How can a binder hold a surface where charged and greasy side chains lie side by side? On the ribonuclease VapC from Pseudomonadota, this largely helical site mixes aspartates and arginines, which are costly to bury without a partner, with nonpolar patches. Our binder is a nanobody, numbered sequentially rather than by an antibody scheme. Every structure and outcome here comes from computation, not experiment.

Target: MKYLLDTNVFREIGKTAPHENVVAWLKGVDDADIAISALTVREVTKGVAKFRARKQDIAQEIERRVAATFDAFVDRILPVDRDVAALWGNLLADSEKHIDDTGIAATARVHGLVLVTRTSAI

Starting nanobody: QVQLQESGGGLVQPGGSLRLSCIASGRTSGISEMGWFRQVPGKERTFVSGILWNVGITYYVNSVKGRFTISRDRAKNTVYLQMNSLKPEDTAVYYCAAEEIIKQTRYWGQGTQVTVSS

This is the structural model for those sequences.
């Protein structure tokens, strides 16, 4: 396990037409080397719930794709445990901008993972 | 690469049953979902049923709900489609599909004919 995906890179996996550079990067890595944070699960689940409230017919296919993406990561979803929460809290003392991004960065740091963003994947 | 081999198609009367099987082989560790599509001549393949490989959540197109049941045996890398109460409109070539959602890759079997007619 080498990489932690940020939420935007993870969202690309669930799209019907992902950005080609993200797809190329994903094809170049072993699936066992990539993980996501439980915070990404929260953010993606929130987005799907909001979308479902507006567009039910399209929401069923999106929900299926999101569930398939979570199933593909079933053993590689990293929790916000005590160590992550403690580092996250320390980092938030400096700034509360980008609360969730800071938590994902804390998760990567605690687990010794390289954080992958759309910019770094490209 | 993933190779898929279907079996279990055939000719049945309306109200009859068939069970389709599909065995996956090759590099199967990346499979996130398996399922079935069907195609009538002159039309595109359409989704019938799918199963998430690890957690086993199932999906069906509305026209087959309550009649078709998808299941899998992870130890055998096999997905099944139990088709009950078959109707003439179920007549199609049925294709097994396997998805690697992280790699954005889908694999297809060769197809098996299902014919429902009196």
């Amino acid at each position: 396990m080498k990489y932690l995906l940020d939420t935007n890179v993870f969202r690309e996996i669930g799209k019907t037409a992902p950005h080609e550079n993200v797809v190329a990067w994903l094809k170049g890595v072993d699936d066992a080397d990539i993980a996501i944070s439980a915070l990404t699960v929260r953010e993606v689940t929130k987005g799907v719930a909001k979308f479902r409230a507006r567009k039910q017919d399209i929401a069923q296919e999106i929900e299926r794709r999101v569930a398939a993406t979570f199933d593909a990561f079933v053993d590689r979803i990293l929790p916000v445990d005590r160590d992550v929460a403690a580092l996250w809290g320390n980092l938030l003392a400096d700034s509360e901008k980008h609360i969730d991004d800071t938590g994902i960065a804390a998760t990567a740091r605690v687990h010794g993972l390289v954080l992958v963003t759309r910019t770094s994947a490209i | 690469q993933v190779q898929l081999q279907e079996s279990g198609g055939g000719l049945v009367q309306p109200g009859g049953s068939l069970r389709l099987s599909c065995i996956a082989s090759g590099r199967t560790s990346g499979i996130s979902e398996m399922g079935w599509f069907r195609q009538v001549p002159g039309k595109e393949r359409t989704f019938v049923s799918g199963i998430l490989w690890n957690v086993g959540i199932t999906y069906y197109v509305n026209s087959v709900k309550g009649r078709f049941t998808i299941s899998r045996d992870r130890a055998k890398n096999t997905v099944y489609l139990q088709m009950n109460s078959l109707k003439p409109e179920d007549t199609a070539v049925y294709y097994c599909a396997a998805e690697e959602i992280i790699k954005q890759t889908r694999y297809w079997g060769q197809g098996t004919q299902v014919t429902v007619s009196s």

Initially, the binder's CDR2 loop gathers around target D71, its E33 forms a salt bridge with target R64, and its CDR3 reaches toward target I13 and D31. Each design adds mutations to the reference, the best sequence so far.

## Design 1

Q: If the binder carries N54K/E99W, is binding predicted to strengthen?

A: No, it weakens. In CDR2, K54 gains a salt bridge to target D75 but loses asparagine's side-chain hydrogen bonds to D71. In CDR3, W99 only grazes target R65 and A68, perhaps too little to compensate.

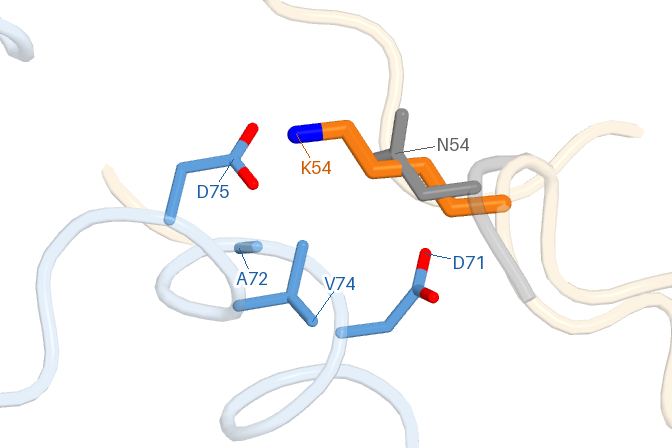
N54K near target D71 and D75, with the old side chain gray, the new orange and target residues blue. The close-ups each come from a single predicted structure, whose polar contacts are dashed; the discussion ignores those that don't recur across predictions.

## Design 2

Q: Should we expect N54K/V55T to be a downgrade?

A: No, essentially a lateral move. K54 again gives up hydrogen bonds and now approaches the like-charged target R76. Its neighbour T55 adds a hydrogen bond to D71 that valine cannot make, possibly offsetting the loss.

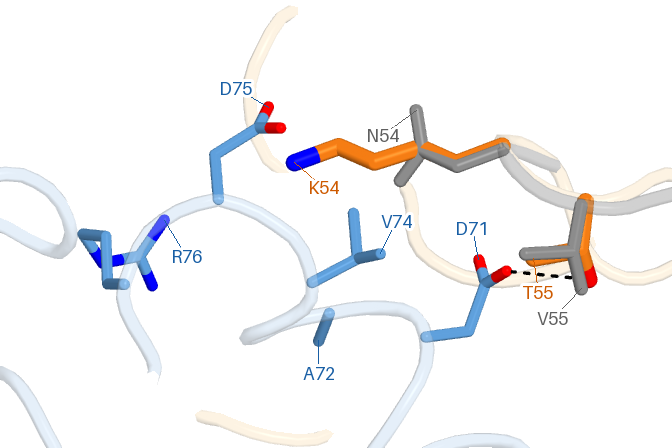
N54K/V55T near target D71, V74 and R76.

## Design 3

Q: How would you characterise the predicted effect of L52Y/N54I?

A: Very unfavourable, and the complex cannot be modelled reliably. In the reference, CDR2's L52 rests against target A67, A68 and D71. Tyrosine may crowd that helix face, while isoleucine lacks N54's hydrogen-bonding amide.

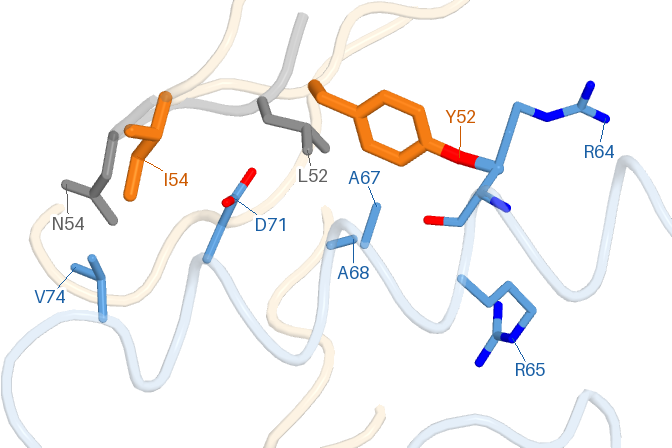
L52Y/N54I near target A67, A68 and D71.

## Design 4

Q: Would L52M/Q104E strengthen modelled binding?

A: No, it weakens sharply. M52 keeps leucine's partners, though binder N54 loses a hydrogen bond to D71. In CDR3, Q104 hydrogen-bonds to the backbone of target I13 and lies against P18 and V23; E104 merely brushes them. A negative charge plausibly suits this nonpolar patch poorly, especially beside target E12.

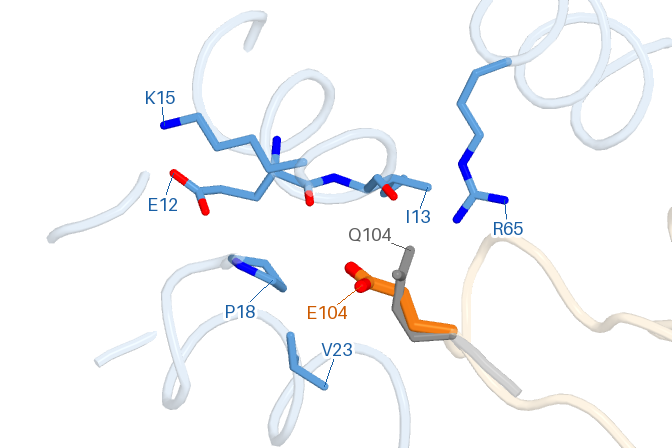
Q104E near target E12, I13, P18 and V23.

## Design 5

Q: Is Y59M/I101K a predicted downgrade?

A: Yes. M59 in CDR2 still leans on target R64, as tyrosine does. In CDR3, however, K101 retains target I13 but loses isoleucine's contacts with A68 and T69, suggesting that a flexible, charged chain fills this space less well.

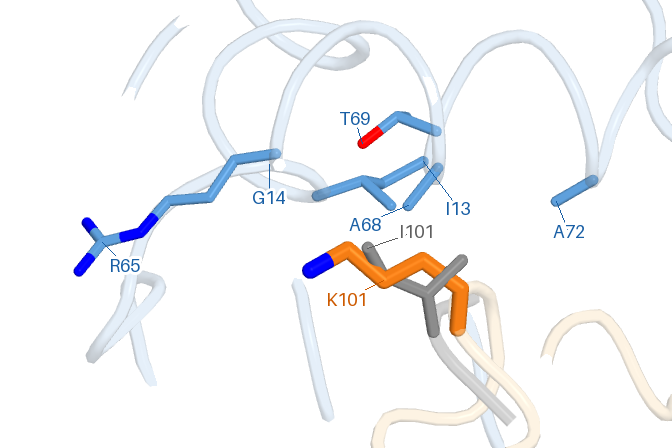
I101K near target I13, A68 and T69.

## Design 6

Q: What is the computed effect of G30K/I101L?

A: Binding suffers badly. K30 in CDR1 meets target D31, which glycine hardly reaches, but forms no salt bridge. L101 holds A68 and T69 yet loses I13. Isoleucine's branching may matter, although these contacts do little to explain so large a drop.

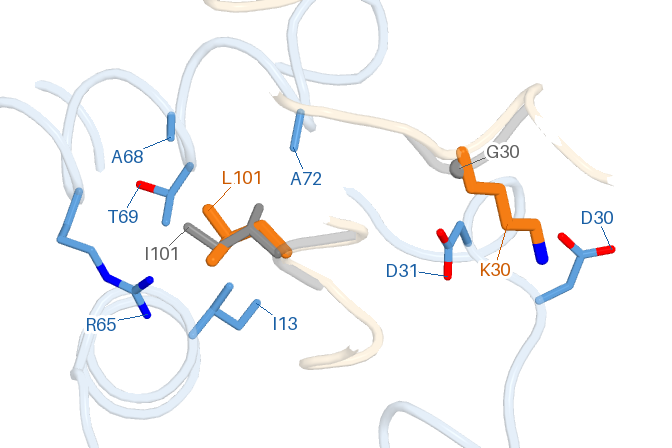
G30K/I101L near target I13, D31, A68 and T69.

## Design 7

Q: With V55L/Y59F, is binding expected to get stronger?

A: Yes, and this becomes the reference. L55 preserves the backbone hydrogen bond to target D71 and extends to V74, adding a nonpolar contact that may explain the gain. F59 stays against R64 without tyrosine's hydroxyl.

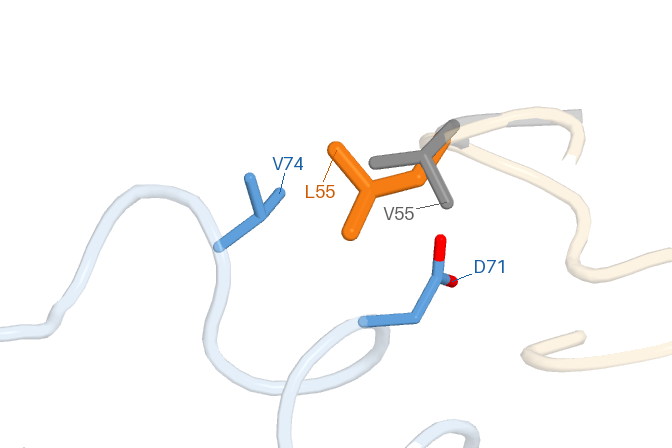
V55L near target D71 and V74.

## Design 8

Q: Does N54K/Q104S count as a modelled downgrade?

A: No, it is about level, so the reference stays. K54 loses side-chain hydrogen bonds to D71 and nears R76. S104 keeps only target V23, giving up I13 and P18. The contacts do not explain why these losses cost so little.

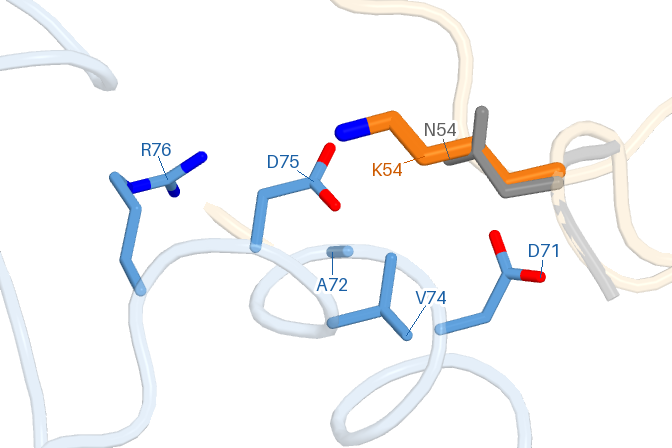
N54K near target D71, V74 and R76.

## Design 9

Q: How does K103E/T105W affect predicted binding?

A: Very unfavourably, with no dependable binding pose. The reference's K103, in CDR3, forms a salt bridge with target D31 and donates hydrogen bonds to the backbones of L26 and V29. Glutamate cannot donate these and would probably repel D31. W105 also adds bulk where threonine just skims target K27.

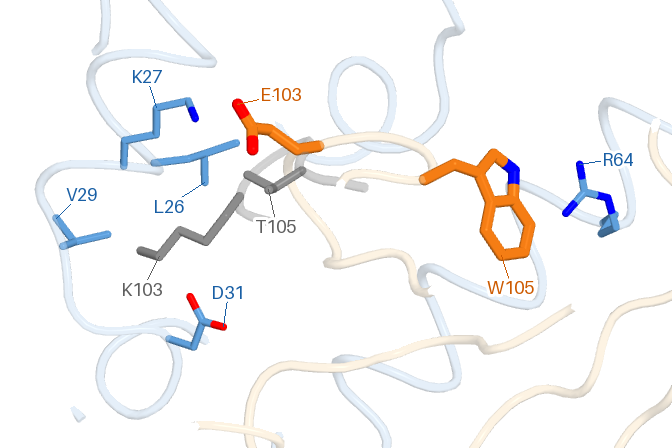
K103E/T105W laid onto the reference's pose, near target L26, K27, V29 and D31.

## Design 10

Q: If the binder carries S32Y/K103S, does computed binding improve?

A: No, it falls steeply, and the binder's placement is uncertain. Serine lacks lysine's charge and reach toward D31. In CDR1, tyrosine may not fit where little S32 skirts target A68, D71 and A72. Either mutation could be responsible.

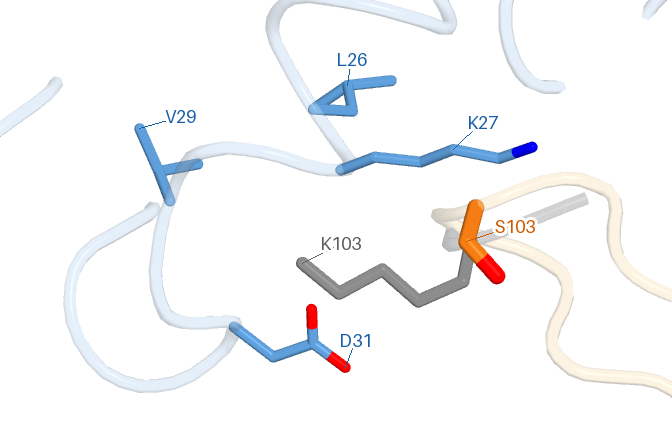
K103S near target L26, V29 and D31.

## Design 11

Q: Should E99W/Q104F be considered a predicted downgrade?

A: No, an upgrade, and we carry both forward. F104 trades glutamine's hydrogen bond for broad contact with target E12, I13, G14, P18, V23 and L26. W99 settles against R65 and A68, where glutamate has no lasting partner. Burying more nonpolar surface is the likely benefit, though the two contributions cannot be separated.

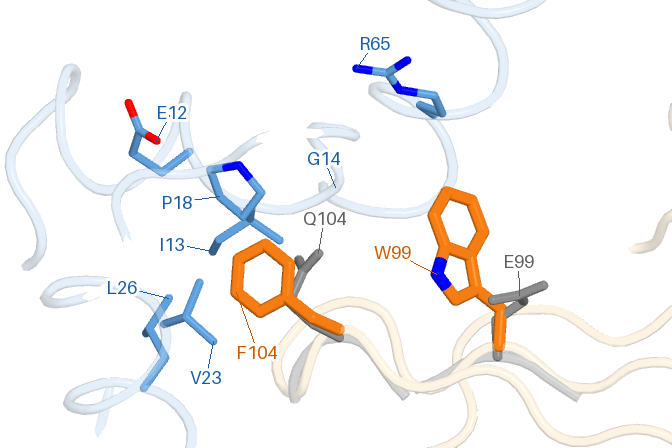
E99W/Q104F near target I13, P18, V23, L26 and R65.

## Design 12

Q: How would you describe the modelled effect of L52M/N54K?

A: Favourable: binding improves, giving a new reference. M52 retains A67, A68 and D71, while K54 keeps its backbone hydrogen bond to D71 but loses asparagine's others. Elsewhere, binder S32 gains target A68, and F59 gains E63 and A67, perhaps reflecting a better-seated binder. Both mutations appear in earlier, weaker designs, so their company evidently matters.

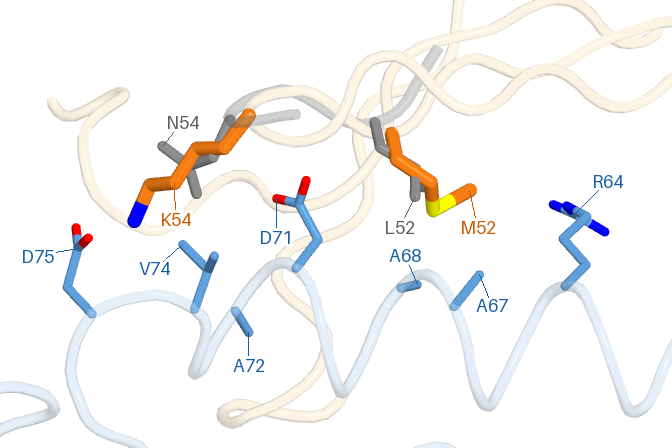
L52M/N54K near target A67, A68, D71 and V74.

## Design 13

Q: Would M52S/K103W make predicted binding stronger?

A: No, far weaker. S52 touches only D71, leaving A67 and A68. W103 still lies against K27 but loses the D31 salt bridge and the hydrogen bonds to L26 and V29. Bulk seems no substitute for lysine's charged tip.

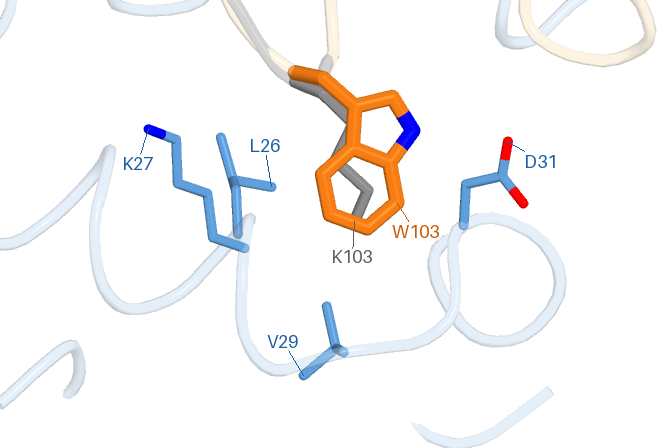
K103W near target L26, K27, V29 and D31.

## Design 14

Q: Is S32K/E33D expected to be a downgrade?

A: Yes, a large one, without a trustworthy model of the complex. Lysine may overfill S32's space against A68 and A72. Next door in CDR1, aspartate keeps E33's charge but may be too short to bridge to target R64.

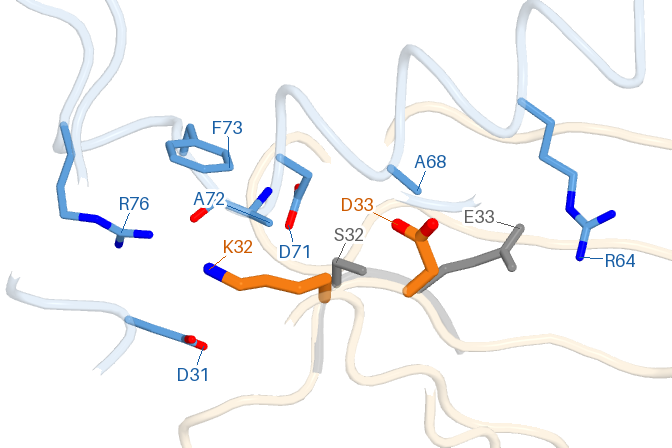
S32K/E33D laid onto the reference's pose, near target R64, A68 and A72.

## Design 15

Q: What effect is predicted for S32R/F104Q?

A: Binding suffers greatly, and no reliable pose emerges. Arginine brings another long chain to the alanines, while glutamine removes the ring covering I13, P18 and V23. Since earlier references accommodate Q104, R32 is the likelier cause of the uncertain pose.

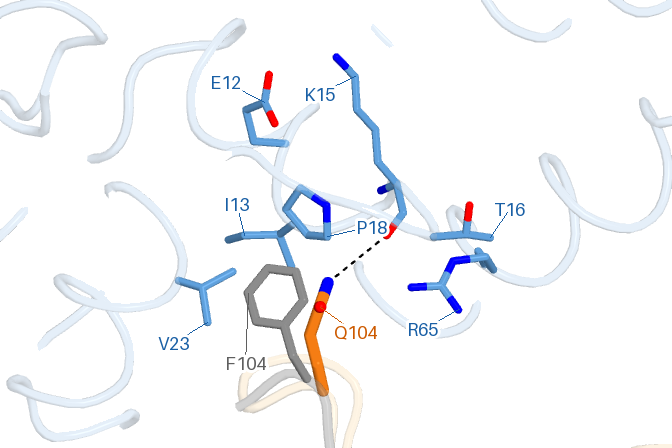
F104Q near target I13, P18 and V23.

## Design 16

Q: With K54V/F104V, does modelled binding strengthen?

A: No, it weakens greatly, and the pose is again doubtful. V104 is nonpolar but probably cannot span phenylalanine's patch. V54 branches close to the backbone, which might disturb CDR2's hydrogen bonds to D71.

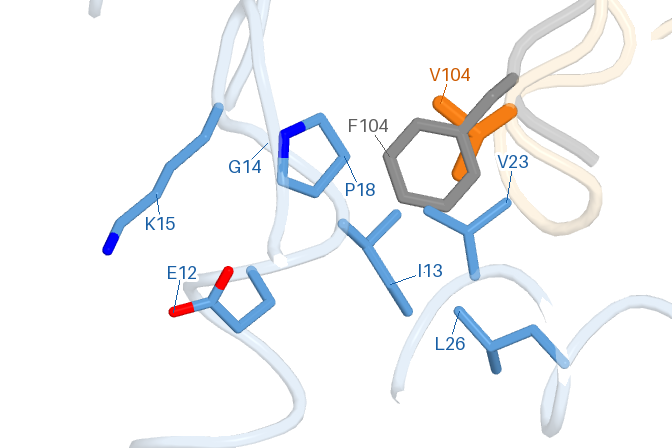
F104V near target I13, P18, V23 and L26.

## Design 17

Q: Should we regard I102V/R106D as a computed downgrade?

A: Yes. In CDR3, V102 keeps target D31 and F73 but, a methyl group shorter, loses I34 and A72. D106 removes a positive charge near target R64 yet finds no steady partner, and binder W99 loses R65 and A68. Lost packing apparently outweighs any relief from repulsion.

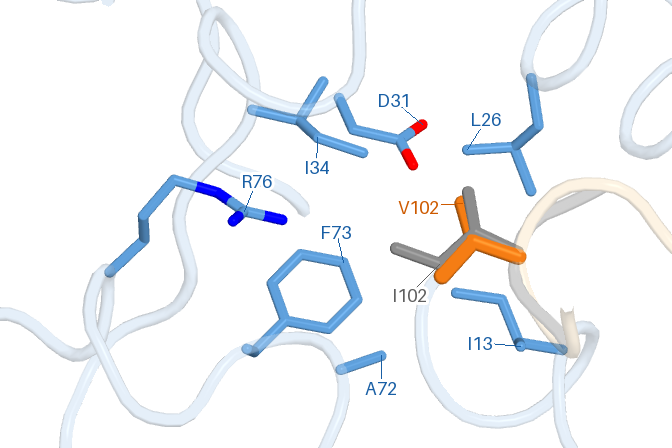
I102V near target D31, I34, A72 and F73.

## What the target wants

The best overall is design 12, which carries L52M/N54K/V55L/Y59F/E99W/Q104F. It has a confidently modelled interface and is predicted to bind far better than the start.

Final nanobody: QVQLQESGGGLVQPGGSLRLSCIASGRTSGISEMGWFRQVPGKERTFVSGIMWKLGITFYVNSVKGRFTISRDRAKNTVYLQMNSLKPEDTAVYYCAAWEIIKFTRYWGQGTQVTVSS

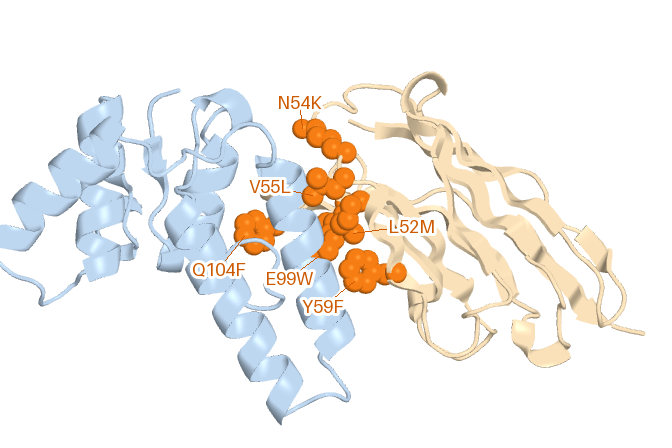
The final complex, with the target pale blue, the binder pale orange and side chains that differ from the start as orange spheres.

The predictions favour nonpolar packing around well-placed polar anchors, although paired mutations leave individual contributions uncertain. The anchors are binder K103 at target D31 and the nearby backbone, binder E33 at target R64, and the backbone of binder residues 53 to 55 at target D71.

In CDR3, they favour isoleucines at 101 and 102, with aromatic rings at 104, over target I13, P18 and V23, and at 99, against R65 and A68. In CDR2, leucine or methionine suits 52, leucine at 55 reaches target V74, and phenylalanine at 59 lies on R64. Position 54 accepts asparagine or, depending on the other mutations, lysine.

The modelled results argue against replacing K103 or I101, enlarging S32, shortening E33 or I102, placing serine or tyrosine at 52, using isoleucine or valine at 54, and bringing a negative charge to 104.